The target is RutC family protein HD_0322 from Haemophilus ducreyi: MITRIDVTNRFSEVAIYNGIAYFAGQVPTDESKDAYQQTQQVLSEIDKYLAKSNTDKSRILMATVYLANMADYTEMNRAWDEWVAPNNAPPRAAIEARLANPNWKVEIVITAAINHQ

Starting antibody Fv (heavy chain H: and light chain L:, each numbered sequentially; target residues carry no prefix): VH: QVQLVQSGAEVKKPGASVKVSCKASGYTFTDYYINWVRQAPRQGLEWMGMIFVIFGSTRYAQKFKDRVTMTRDTSTSTVYMELSSLRSEDTAVYYCARQDAQTPDYGLDYWGQGTLVTVSS VL: DIVMTQTPLSLSVTPGQPASISCRSSESLLHRRGNTLLYWYLHKPGQPPQLLIYLASNRFSGVPDRFSGSGSGTDFTLKISRVEAEDVGVYYCMQSRGIFLTFGGGTKVEIK

Every structure and binding outcome here was computed rather than measured.

## Round 1

H:F52W + H:P104Y + L:I99Q replaced residues that rested against target I5, D6 and K48, respectively. For this variant, the predicted strength of binding shrank sharply, and the starting design was kept. No reliable bound structure emerged. The two larger rings may have crowded the interface, but no mutation was tested alone.

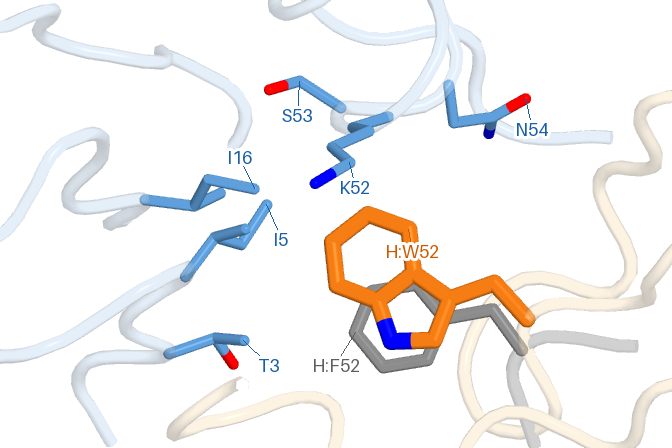
H:F52W, with the old side chain gray, the new one orange, and target residues including I5, K52 and N54 blue. The close-ups each come from a single predicted structure, whose polar contacts are dashed; the text follows the consensus of the predictions, so the two can differ.

## Round 2

Before H:A101Y + L:H31V + L:R32I, H:A101 shared a backbone hydrogen bond with D6, and L:H31 hydrogen-bonded to Y49. L:R32 lay against F11, formed a salt bridge with E13 and bonded to the G25 backbone. The predicted outcome, compared with the start, was a gain, and all three mutations were carried forward.

H:Y101 kept the backbone bond and added packing against T3, L:V31 only grazed E13 and Y49, and L:I32 settled against V27 and T29. Neighboring L:R33 took over the G25 bond and traded its E13 salt bridge for one with E107. The added nonpolar packing may have helped, though no single mutation could be credited.

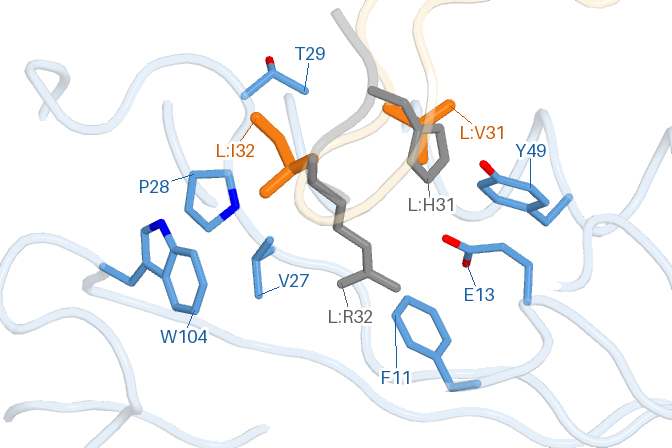
L:R32I and L:H31V with target F11, E13, V27, T29 and Y49.

## Round 3

H:Y33A + H:Q102E + L:V31M changed three lightly engaged residues: H:Y33 near I5 and K52, H:Q102 near R4, D6 and V7, and L:V31 near E13 and Y49. In silico, affinity was about the same, and the mutations were not kept. L:M31 reached D6, T8 and E13, H:E102 stayed loosely engaged, and H:A33 had no steady contact. H:Y101 lost its D6 bond, so gains and losses may have canceled.

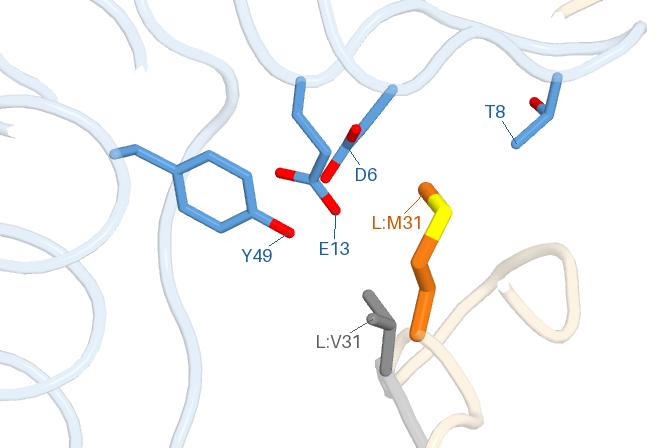
L:V31M with target D6, T8, E13 and Y49.

## Round 4

L:V31R put a long, positive side chain where valine had brushed E13 and Y49. The predicted change in binding was a decrease, so valine stayed. Arginine packed against both residues, made a salt bridge with E13 and hydrogen-bonded to Q26, while H:S57 lost its bond to N54. These mostly richer contacts did not explain the loss; stripping water from the charge may have cost more than they returned.

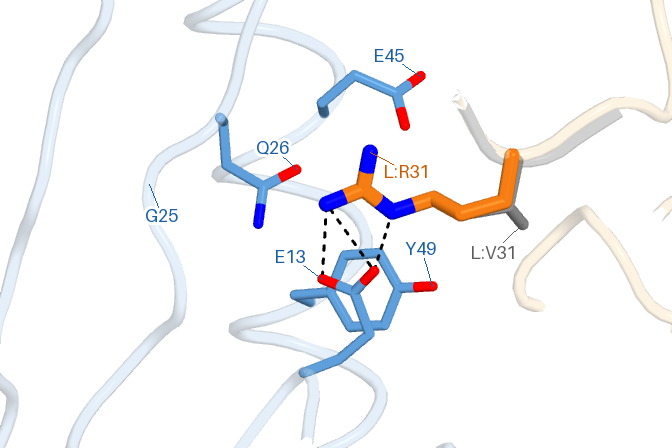
L:V31R with target E13, Q26 and Y49.

## Round 5

L:G34K replaced a CDR-L1 glycine that had no lasting target contact. For this variant, modelled binding weakened greatly, and glycine was retained. The binder could not be placed with confidence. Glycine may have allowed a loop shape, or a close approach to the target, that lysine could not.

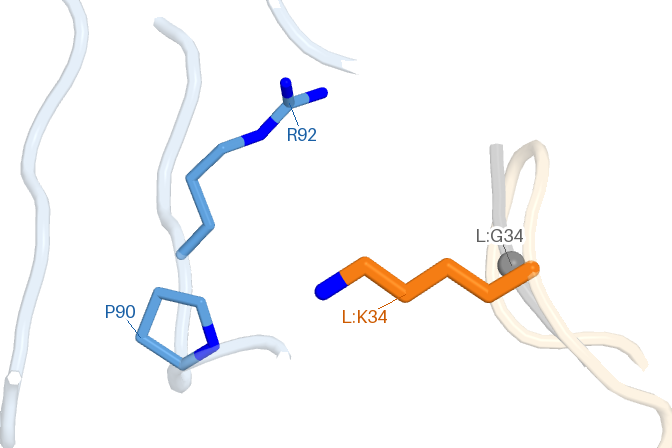
L:G34K with target P90 and R92, the old binder overlaid on the new pose.

## Round 6

H:Y101I + H:Q102E + L:R33D altered two loops. H:Y101 had touched T3 and bonded to the D6 backbone, and H:Q102 had skimmed R4, D6 and V7. L:R33 had lain against F11 and W104, bonded to G25 and paired with E107. The computed outcome against the best design so far was a large loss, and the set was dropped. There was no dependable pose, but aspartate near acidic E107 and E13 could have been repelled.

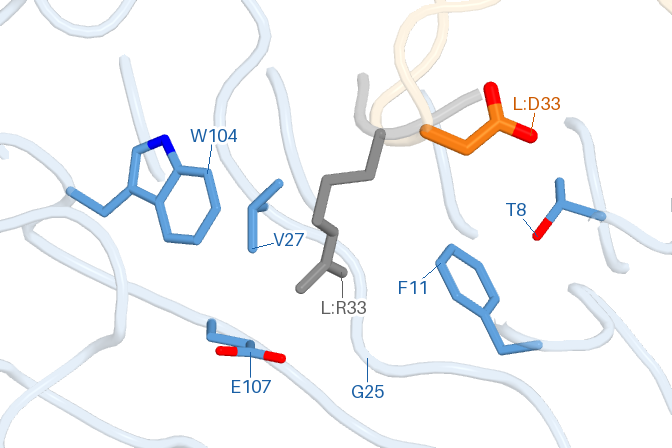
L:R33D with target F11, G25, W104 and E107.

## Round 7

Before H:I54N + H:Q102H + L:R97Y, H:I54 grazed T3, H:Q102 sat loosely by R4, D6 and V7, and L:R97 formed a salt bridge with E45 close to positive K48. In silico, the mutations lowered affinity steeply, and none was kept. The pose was uncertain. Losing the salt bridge was one plausible cause, inseparable from the heavy-chain changes.

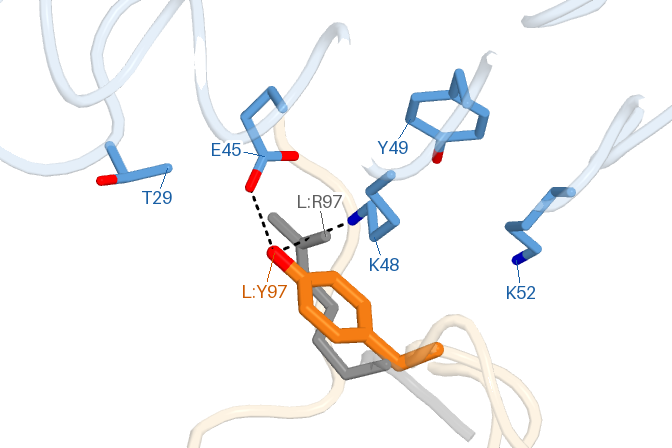
L:R97Y with target E45, K48 and Y49.

## Round 8

L:I99S put a small polar residue where isoleucine had leaned on K48 and A51. The predicted change in binding was negligible, and isoleucine stayed. Serine only skimmed D47, K48 and A51, and L:R33 lost its F11, G25 and E107 contacts. New CDR-H2 packing against M1 and T3 may have compensated.

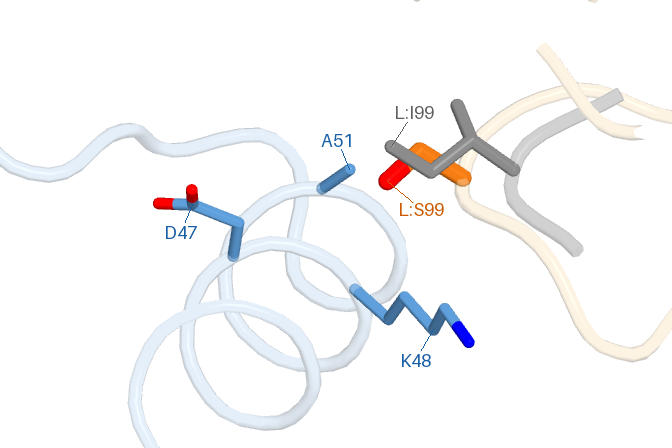
L:I99S with target D47, K48 and A51.

## Round 9

H:Y101I + H:Q102E + L:R33N revisited the heavy-chain pair lying along T3 to V7 and the arginine contacting F11, G25, W104 and E107. For this variant, predicted binding strength fell sharply, and the set was discarded. Again no trustworthy pose formed. Since neutral asparagine did not rescue the combination, charge repulsion alone seemed insufficient to explain round 6.

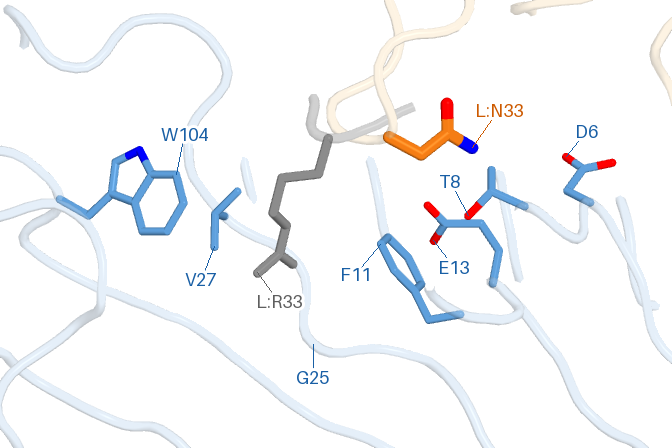
L:R33N with target F11, E13, G25 and W104.

## Round 10

H:S57G removed the side chain of a CDR-H2 serine that hydrogen-bonded to N54. The predicted outcome relative to the best design so far was a large gain, and the mutation was carried forward.

Glycine itself made only glancing contact with N54 and Q117. However, H:F52 gained packing against S53, H:F55 reached T3, and H:Q102 formed a backbone bond with D6, while L:R33 let go of F11 and E107. Glycine's small size and backbone freedom probably let the loop seat its aromatic rings better.

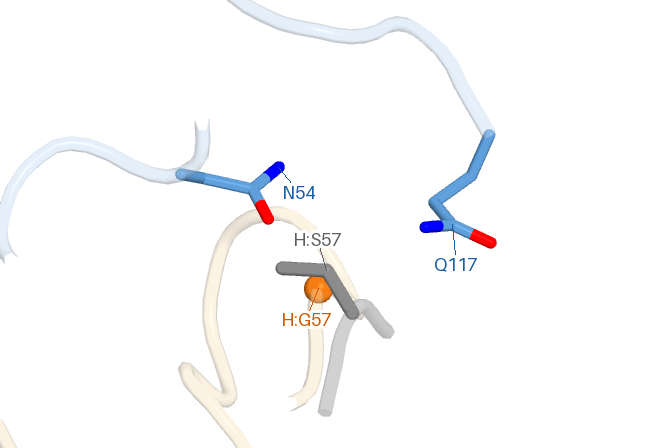
H:S57G with target N54 and Q117.

## Round 11

Before H:F55S + H:G56S + H:P104I, H:F55 nestled against T3, I16 and I114, the H:G56 backbone bonded to Q117, and H:P104 rested on D6. In silico, affinity dropped heavily, and the mutations were set aside. No reliable complex was obtained. Removing a ring from a hydrophobic patch could have been costly, as could replacing loop-shaping glycine and proline.

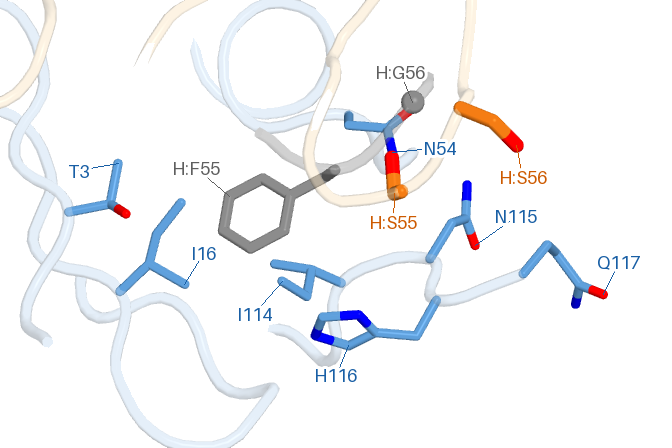
H:F55S and H:G56S with target T3, I16, I114 and Q117.

## Round 12

H:Y101V shortened a CDR-H3 residue that lay against T3 and I5 and bonded to the D6 backbone. The predicted change in binding was an increase, and valine was adopted. It gave up T3 but kept I5 and the backbone bond, while H:Q102 gained packing against V7. A compact, beta-branched residue may have suited this strand-like pairing better than a large ring.

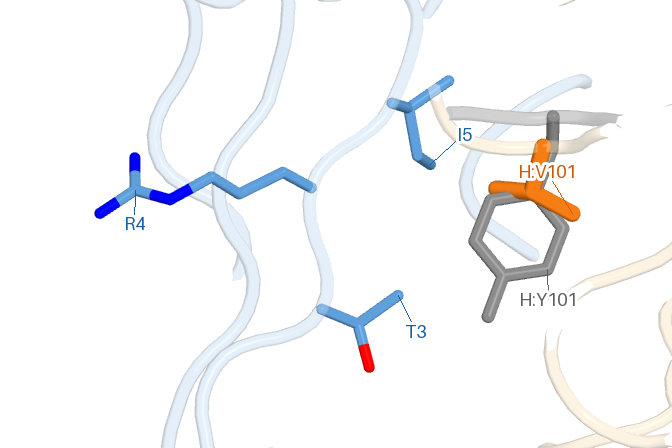
H:Y101V with target T3, R4 and I5.

## Round 13

H:F52S + H:V101I + H:P104R replaced the ring touching I5, K52, S53 and N54, the valine engaging I5 and D6, and the proline on D6. For this variant, expected binding strength shrank greatly, and nothing was carried forward. The pose was unresolved, though lost aromatic packing or a distorted CDR-H3 could have contributed. Isoleucine at H:101 had now appeared in three large losses, but never alone.

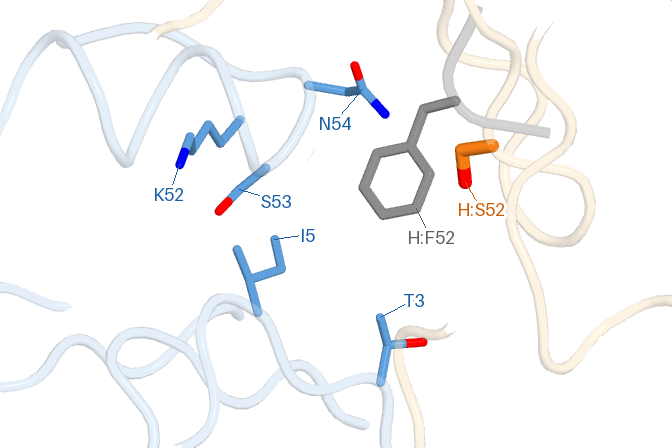
H:F52S with target I5, K52, S53 and N54.

## Round 14

L:R33N by itself replaced the arginine that now bonded to the G25 backbone and lay against V27. The computed outcome against the best design so far was a large loss, so arginine stayed. Asparagine merely brushed T8, and heavy-chain contacts with N54 and R4 also lapsed. Arginine's reach or charge probably mattered more than the G25 bond itself, which had disappeared without clear penalty in round 8.

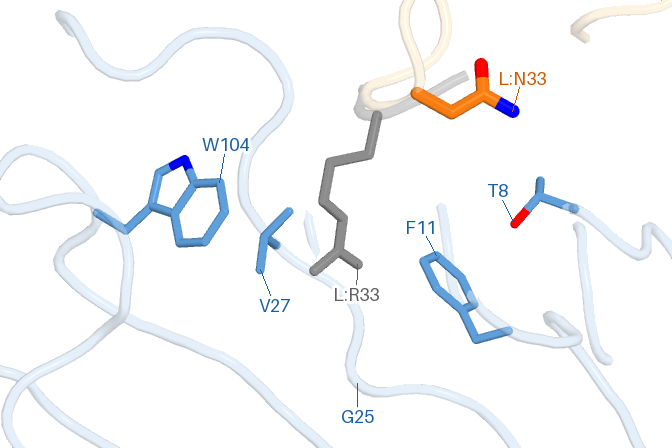
L:R33N with target T8, G25 and V27.

## Round 15

H:G56N added a side chain to a glycine lightly touching N54 and Q117. In silico, it lowered affinity substantially and was not kept. Asparagine only grazed Q117, H:F52 lost its packing against K52 and N54, and H:G57 lost a backbone bond to N54. CDR-H2 had probably been unseated, which a new salt bridge from L:E27 to K48 did not offset.

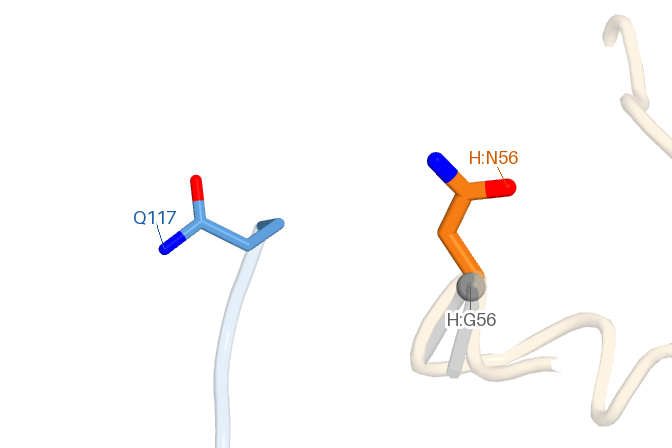
H:G56N with target Q117.

## Round 16

H:G57N changed the adjacent glycine, whose backbone bonded to N54. The predicted change in binding was a large decrease, and glycine remained. No pose was secure enough to interpret. With serine and asparagine both ranking far below glycine, this position seemed to need either minimal bulk or unusual backbone angles.

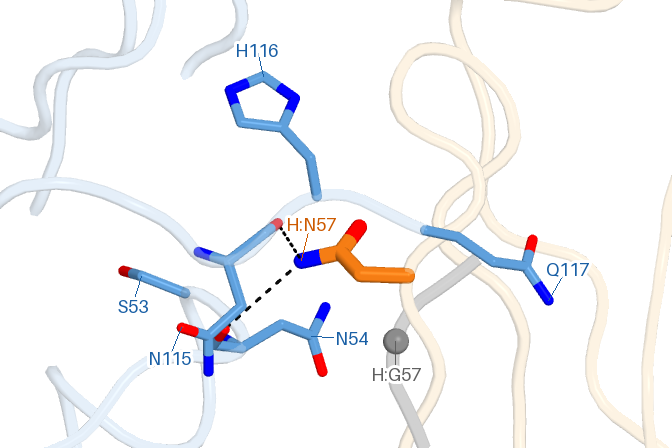
H:G57N with target S53, N54 and Q117.

## Round 17

Before H:F52L + L:I32R + L:I99V, H:F52 contacted I5, K52, S53 and N54, L:I32 met V27 and T29, and L:I99 rested on D47, K48 and A51. For this variant, predicted binding strength held about level, and the best design so far stood.

H:L52 kept S53 and N54, and L:V99 kept all three partners. L:R32 regained F11, E13 and the G25 bond, which L:R33 relinquished. These contacts, with new backbone bonds to Q117, may have balanced the reduced packing.

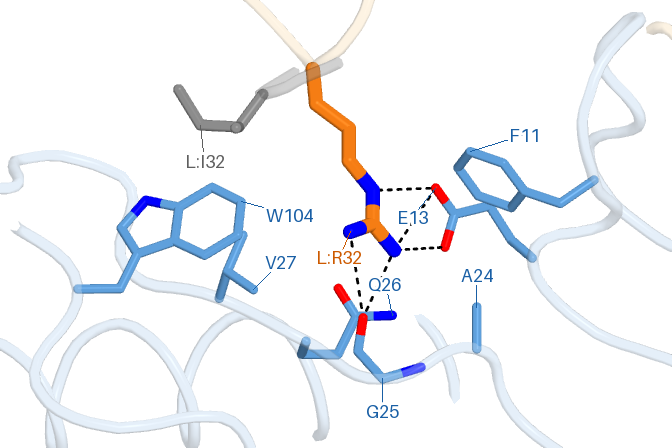
L:I32R with target F11, E13, G25 and V27.

## Final design and target preferences

The best design overall came from round 12. It differed from the start by H:S57G + H:A101V + L:H31V + L:R32I and had far better predicted binding, with a confidently modelled interface.

Final sequence: VH: QVQLVQSGAEVKKPGASVKVSCKASGYTFTDYYINWVRQAPRQGLEWMGMIFVIFGGTRYAQKFKDRVTMTRDTSTSTVYMELSSLRSEDTAVYYCARQDVQTPDYGLDYWGQGTLVTVSS VL: DIVMTQTPLSLSVTPGQPASISCRSSESLLVIRGNTLLYWYLHKPGQPPQLLIYLASNRFSGVPDRFSGSGSGTDFTLKISRVEAEDVGVYYCMQSRGIFLTFGGGTKVEIK

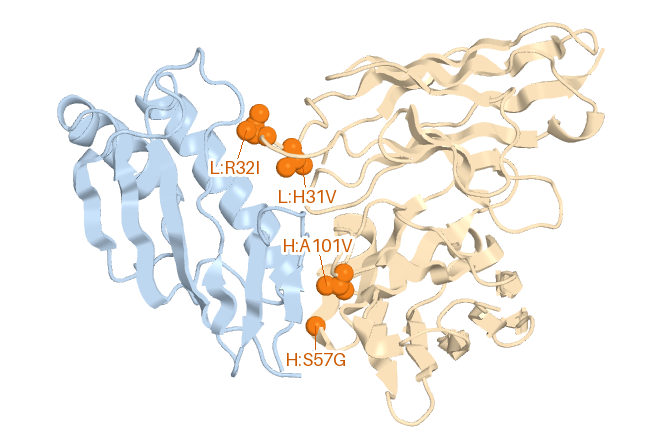
The final complex, with the target pale blue, the binder pale orange and side chains differing from the start as orange spheres.

The predictions favored a CDR-H3 that paired its backbone with target D6 and V7 through H:V101 and H:Q102, with valine preferred over tyrosine beside I5. In CDR-H2, they favored glycine at H:56 and H:57, alongside hydrophobic side chains at H:52, against I5 and K52 to N54, and at H:55, against I16 and I114. On the light chain, they favored arginine at L:33, reaching G25 and V27. L:R97 paired with E45 and H:P104 rested on D6, but like the two phenylalanines, neither was tested alone. L:99 was more forgiving and accepted serine.

The clearest things to avoid, by these predictions, were asparagine at H:56, H:57 or L:33, lysine in place of L:G34, and arginine at L:31, even though it added a salt bridge.